A binding site made of exposed helices poses an awkward chemical problem: there is little greasy surface to bury, and the charged and polar side chains around it are already well served by water. The target here was triosephosphate isomerase from Actinomycetota, and the binder was a 63-residue miniprotein. All structures and outcomes below were computed, and none was measured.

Target sequence: MTERVPVIAGNWKMHRDHLEAIQLVQKLAYHLQEDDYEGQEVVVCPPFVALRSVQTLLQSDKLPIHLGAQNCHSEDEGAFTGEISATMLARLDVRYVVVGHSERRELFGETDEIVNAKVAAVQRHKMRPILCVGEVLDQREAGQAVDVVVSQLQGSLAGIRVADPEELVVAYEPVWAIGTGKTATPQDAQDMCAAIRTELASLYDEQTAAGIRIQYGGSVKPGNVRELMSQPDIDGALVGGASLSSEDFALIVGHRR

Starting binder: MTIPEQVVEKYKKMRLKDRKAFRWVLLNLIFDGKVDDDLRDALREVADQIVVVEAVRDTSNDP

This is the structural model for those sequences.
Amino acid sequence: MTERVPVIAGNWKMHRDHLEAIQLVQKLAYHLQEDDYEGQEVVVCPPFVALRSVQTLLQSDKLPIHLGAQNCHSEDEGAFTGEISATMLARLDVRYVVVGHSERRELFGETDEIVNAKVAAVQRHKMRPILCVGEVLDQREAGQAVDVVVSQLQGSLAGIRVADPEELVVAYEPVWAIGTGKTATPQDAQDMCAAIRTELASLYDEQTAAGIRIQYGGSVKPGNVRELMSQPDIDGALVGGASLSSEDFALIVGHRR
Amino acid sequence: MTIPEQVVEKYKKMRLKDRKAFRWVLLNLIFDGKVDDDLRDALREVADQIVVVEAVRDTSNDP
Repeated sequence: MTERVPVIAGNWKMHRDHLEAIQLVQKLAYHLQEDDYEGQEVVVCPPFVALRSVQTLLQSDKLPIHLGAQNCHSEDEGAFTGEISATMLARLDVRYVVVGHSERRELFGETDEIVNAKVAAVQRHKMRPILCVGEVLDQREAGQAVDVVVSQLQGSLAGIRVADPEELVVAYEPVWAIGTGKTATPQDAQDMCAAIRTELASLYDEQTAAGIRIQYGGSVKPGNVRELMSQPDIDGALVGGASLSSEDFALIVGHRR
Repeated sequence: MTIPEQVVEKYKKMRLKDRKAFRWVLLNLIFDGKVDDDLRDALREVADQIVVVEAVRDTSNDP
């Protein structure tokens, strides 16, 4: 049996400078209890400019919070002005890297091929990808949600090996729910996460798929997280706006209490 | 030394517990406090220097 360890990750997006980041993490840690860290991973994903400040805070204050990044480039180095490589992130003790987030696919034109190369780069440097997949409203209304997500998984994971299932996380983001206050019903979220697990079993095998953590990335709030996390194929959350409130994020991390 | 620099030198000698409390109070004043702009700027200078101090500190041993 493989009991999946939940992963609750806060995606801060383009918020918080290096000092504001320290304050947010200190307040978050103040609200968390030892039981919140037991059998569960808590991740914060600050913008690049705040990574070093959060890293040193986690080390100095001995906080069992993991550091994540919101993106990386697929090349290790080179003439890519403005980009940040997986090599640079690994040196900052980054453990998780969000790749293929819907905002990057929509606003910056990231294709499945681009996302695939980022997954490979994250793995090459011993970090853990959080691979984002999800359908837009038109696709859901057309009955294409599963087909879209399956296609994204196939494209983004082409040629990617998963030796340790804990080292890949998939986040299901119904794009129509991101930042809108709308969210899938727990049953709809479960149905999509189950479909994702079925496709992972097809891409790899049943044992590997059973170990891969699948997050829900719609509008997760203190009021809905317990029911979402009770679903058999939802193993965590990729939290957006609520992660910028230390109280709300702590309540989300504390879903078992 | 400037006043911010003097504060940072005292911070370097604090135990971990006191550094945590100092950063908590400092950042609360900067972001949530009702301080005038000149004081906020001075506190922000202290905070920026503390970030550097913590970046080079050997966290395996408390001072």

The binder's second helix lay against target residues including Leu19, Ile22, Gln23, Lys27 and Asp61, while its third reached His18, Arg52 and Ser60. Every substitution was made in the binder, and each candidate was compared with the parent sequence, meaning the best design up to that point.

The first candidate was L16I/R19F/K20F. Leu16 and Arg19 had grazed target Ser60, and Leu16 and Lys20 had touched target Asp61. Predicted affinity turned out far lower, with no reliable binding arrangement. Replacing positive side chains with phenyl rings near a carboxylate may have been costly, though the three effects could not be separated.

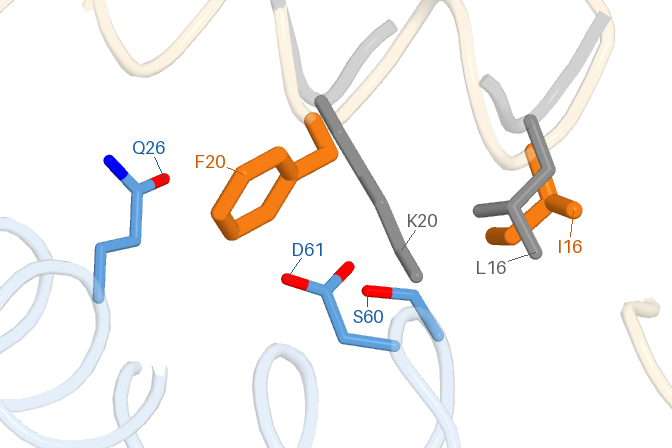
K20F and L16I near target Gln26, Ser60 and Asp61, with old side chains gray, new ones orange and target residues blue. Here and below, any dashes link polar atoms that lie close in one sampled model; a bond that most other predictions lack is treated as absent in the text.

In A47I/V51E/A55H, Ala47 had rested on target Leu19, Val51 had brushed His18, Leu19, Ile22 and Ser53, and the Ala55 backbone had hydrogen-bonded to target Arg52. The calculations indicated that this disfavored complex formation, and the binder's placement became uncertain. Crowding, or a charge beside the hydrophobic patch, could have been responsible.

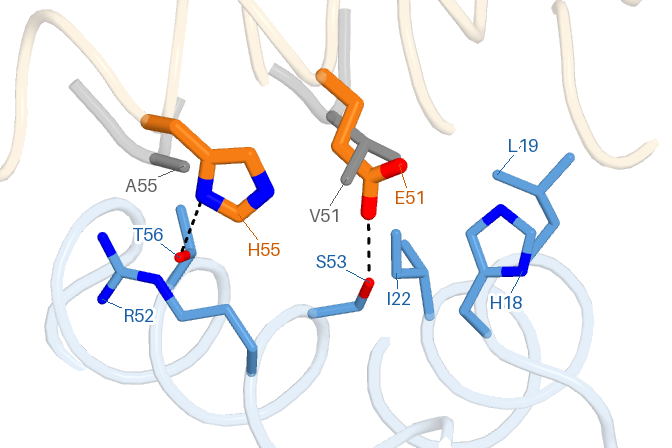
V51E and A55H with target His18, Leu19, Ile22, Arg52, Ser53 and Thr56.

R44A/D48Q/A55N changed Ala55 again, along with Arg44, which had paired with target Asp17 and leaned on Leu19, and Asp48, which had hydrogen-bonded to target His18. As modeled, it appeared to impair binding. No convincing complex emerged, perhaps because neighboring polar anchors were disturbed together.

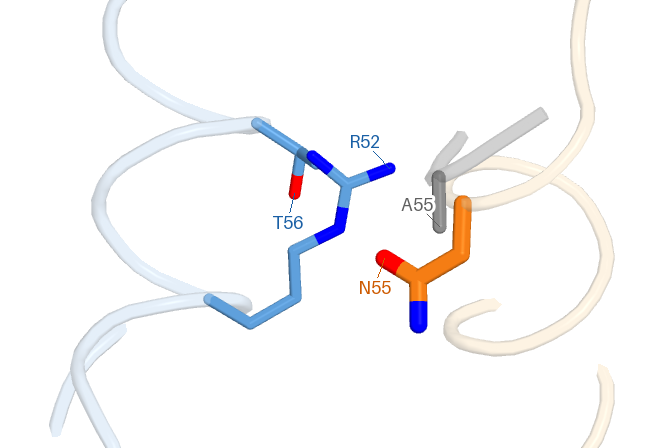
A55N beside target Arg52 and Thr56.

L16T altered only the leucine that had skimmed target Ser60 and Asp61. Predicted recognition of the target was poorer. Thr16 grazed just Ser60, and binder Asn28 lost its hydrogen bond to target Gln23. Threonine was probably too short to make use of its hydroxyl here.

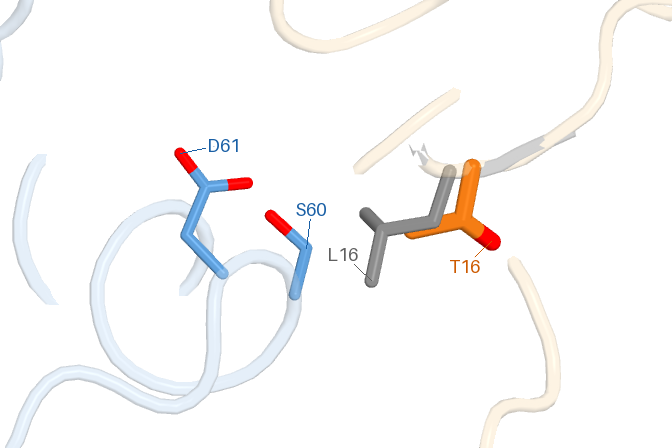
L16T near target Ser60 and Asp61.

F31L replaced a ring that had covered target Leu19, Glu20 and Gln23. The model pointed to impaired binding. Leu31 kept Glu20 and Gln23, and binder Leu27 picked up Leu19, but Arg44 lost its salt bridge to target Asp17. The smaller side chain may have let the interface shift unfavorably.

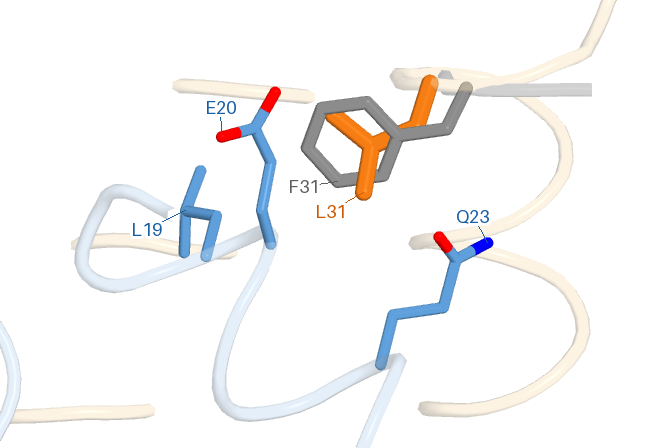
F31L against target Leu19, Glu20 and Gln23.

L16G/N28Q/A47F involved Leu16 at target Ser60 and Asp61, Asn28 with its bond to target Gln23, and Ala47 on target Leu19. Computed affinity came out far lower, without a dependable docking geometry. Glycine tends to destabilize helices, and phenylalanine may not have fitted where a methyl group had sat.

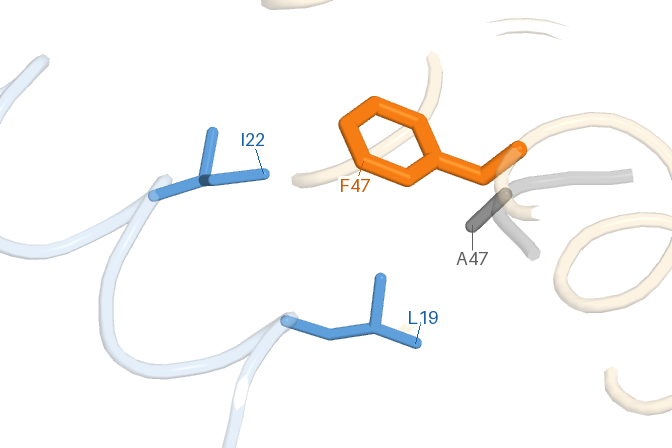
A47F beside target Leu19 and Ile22.

R23N/F31T/A55L changed Arg23, which had formed a salt bridge with target Asp61, together with Phe31 over target Leu19, Glu20 and Gln23, and Ala55 at target Arg52. The calculations strongly disfavored complex formation and settled on no clear arrangement. Giving up an ion pair and a broad nonpolar face at once was a plausible cause.

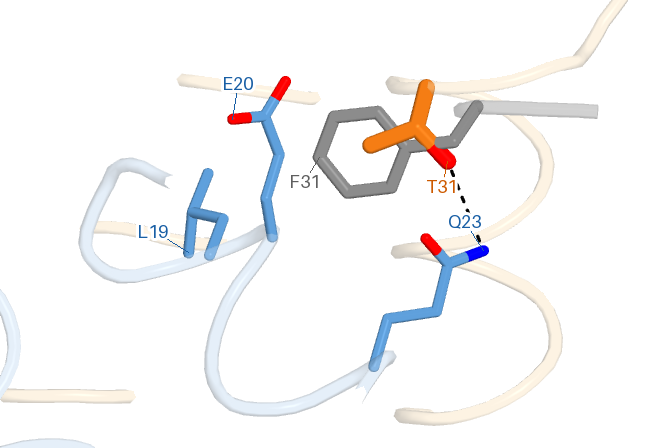
F31T with target Leu19, Glu20 and Gln23.

T59F changed a threonine with no persistent target contact. In the model it appeared to leave binding about the same. Phe59 only brushed target Ser60, while binder Arg44 slipped off target Leu19. The ring apparently found little to bury itself against, and the starting design remained the parent sequence.

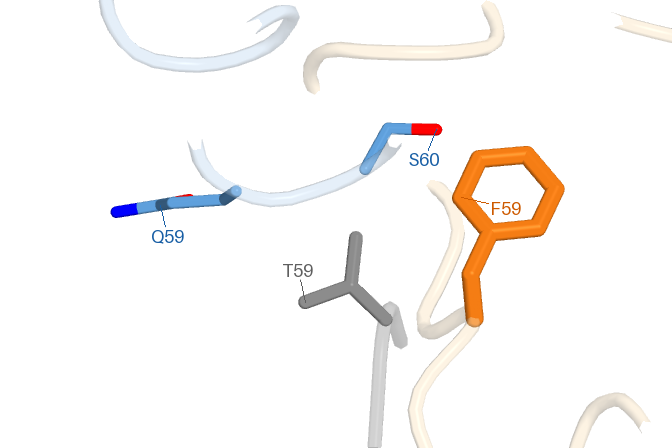
T59F near target Gln59 and Ser60.

R23T/V51L/D58N combined changes to Arg23, the partner of target Asp61, to Val51, loosely beside target His18, Leu19, Ile22 and Ser53, and to Asp58, which had no lasting contact. Predicted recognition was better, and this became the parent sequence. Thr23 hydrogen-bonded to target Gln26, Leu51 packed against target Ser53 and Thr56, and Asn58 hydrogen-bonded to target Gln59, Ser60 and the Thr56 backbone. Unlike aspartate, asparagine can donate as well as accept hydrogen bonds, which likely suited that polar stretch. The gains together seemed to outweigh losing the salt bridges of binder Arg23 and Arg44 and the Ala55 backbone bond, but no substitution was tested alone.

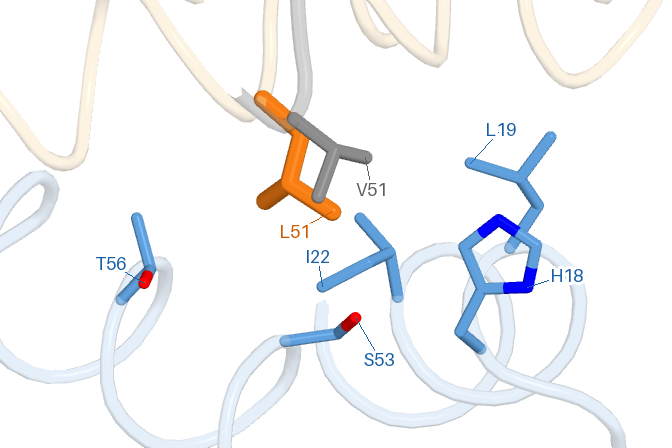
V51L among target His18, Leu19, Ile22, Ser53 and Thr56.

L16I/L27M/D48Y came next. Leu16 had grazed target Ser60, Leu27 had packed against target Ile22 and Gln23, and Asp48 had bonded to target His18. The prediction was severely impaired binding, with no trustworthy complex. A bulky tyrosine may have disrupted the His18 contact, although either other change could have contributed.

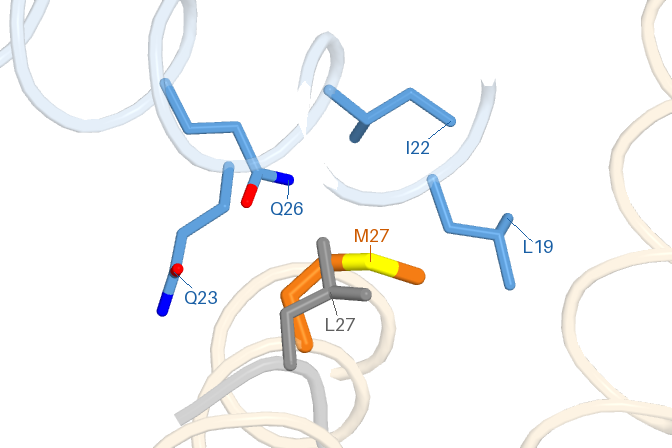
L27M with target Leu19, Ile22, Gln23 and Gln26.

In N28D/F31I/T59E, Asn28 had hydrogen-bonded to target Gln23, Phe31 had covered target Leu19, Glu20 and Gln23, and Thr59 had been free. Predicted affinity turned out higher, and all three were carried forward. Glu59 formed a salt bridge with target Arg52, Asp28 barely reached Gln23, and Ile31 kept Glu20 and Gln23. Binder Leu27 took over Leu19, while Leu51 left target Thr56. Since F31L had repacked similarly and fared worse, the new ion pair was an attractive explanation, though an unproven one.

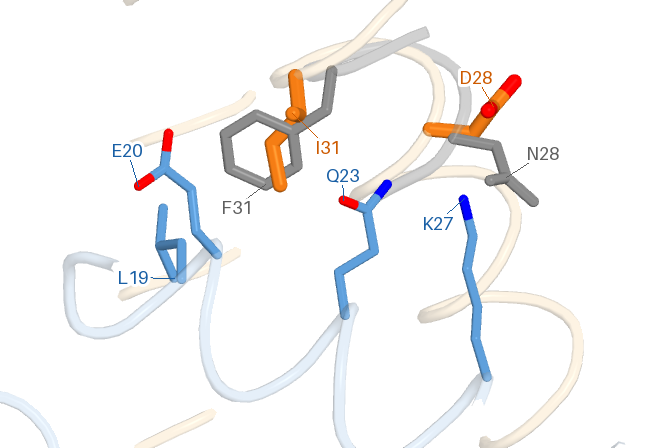
F31I and N28D near target Leu19, Glu20, Gln23 and Lys27.

L27V/E54H/N58A changed Leu27, now spanning target Leu19, Ile22 and Gln23, Glu54, bonded to target Ser60, and Asn58, bonded to target Thr56, Gln59 and Ser60. The calculations indicated that complex formation was heavily disfavored. Val27 reached only Gln23, while His54 and Ala58 offered packing in place of hydrogen bonds. Binder Asp32 also lost target Lys27, and Asp48 lost His18. New contacts from binder Leu16, Lys20 and Asp28 apparently could not repay damage to both the hydrophobic center and the polar edge.

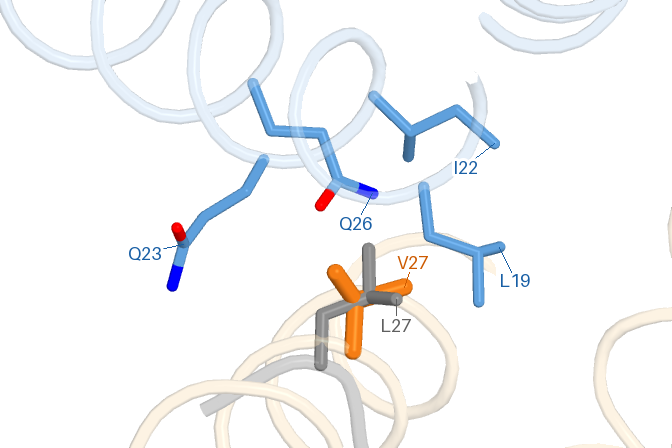
L27V with target Leu19, Ile22, Gln23 and Gln26.

A47V enlarged the alanine resting on target Leu19. It appeared to impair binding in the model. Val47 still touched Leu19, and binder Arg44 now did too, so the contacts did not explain the result. Valine's lower helix propensity was one possibility.

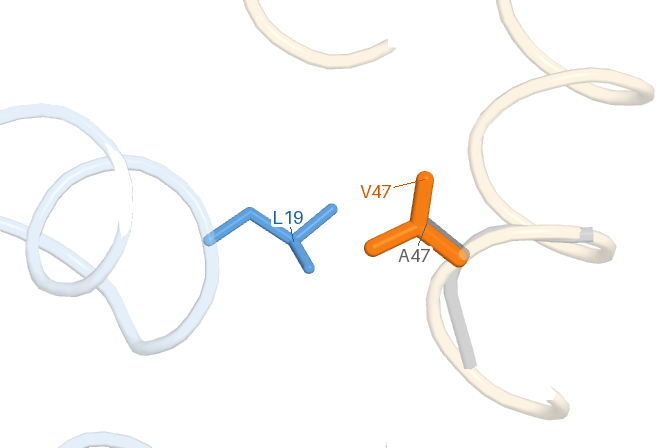
A47V against target Leu19.

L27T put a small polar residue in place of the leucine lying across target Leu19, Ile22 and Gln23. Predicted recognition was poorer. Thr27 retained only Ile22, although binder Trp24 gained a backbone hydrogen bond with target Gln26. As with valine, a short, beta-branched side chain seemed unable to span the patch.

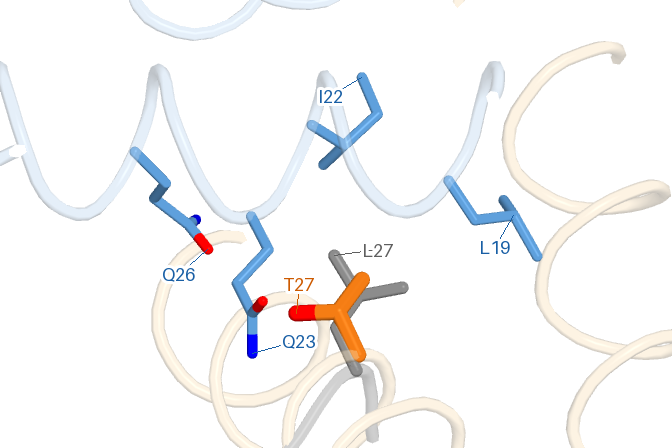
L27T with target Leu19, Ile22, Gln23 and Gln26.

L16H returned to the leucine that had lightly touched target Ser60 and Asp61. The model indicated improved binding, and the substitution was kept. His16 hydrogen-bonded to the Ser60 backbone and to Asp61, and also packed against Asp61, while binder Asp28 gained a salt bridge with target Lys27. The imidazole probably supplied the polarity that leucine lacked and the reach that threonine lacked.

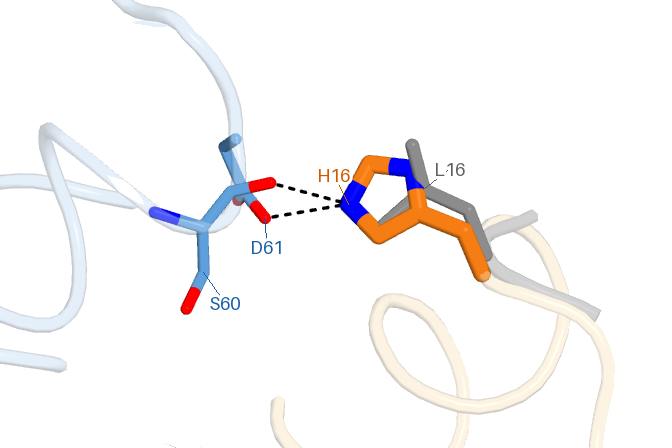
L16H beside target Ser60 and Asp61.

That candidate was the best overall, carrying L16H/R23T/N28D/F31I/V51L/D58N/T59E. It was predicted to bind far better than the starting design, with a confidently modeled interface.

Final binder: MTIPEQVVEKYKKMRHKDRKAFTWVLLDLIIDGKVDDDLRDALREVADQILVVEAVRNESNDP

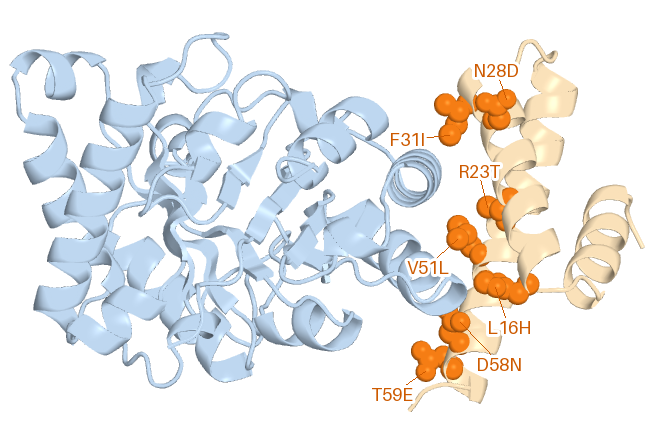
The final complex, with the target pale blue, the binder pale orange and side chains that differ from the start as orange spheres.

For this target, the predictions favored a compact hydrophobic center with well-matched polar groups around it. In the center, the binder did best with leucine at 27 across target Leu19, Ile22 and Gln23, and alanine at 47 against Leu19. Leu51 ended up on target Ile22 and Ile31 on Glu20 and Gln23. Trp24, never varied, covered target Gln26, Lys27 and Tyr30.

Around that center, the favored design placed binder carboxylates at 28 and 32 toward target Lys27, at 48 toward His18 and at 59 toward Arg52. Binder His16, Glu54 and Asn58 supplied hydrogen bonds along the target stretch from Thr56 to Asp61, with Lys20 packed against Asp61. Among these polar positions, only the histidine's benefit was shown in isolation. The predictions argued against shortening binder residues 16 or 27, enlarging 47, or using leucine at 31 on its own, and, less directly, against giving up the hydrogen bonds at 48, 54 and 58.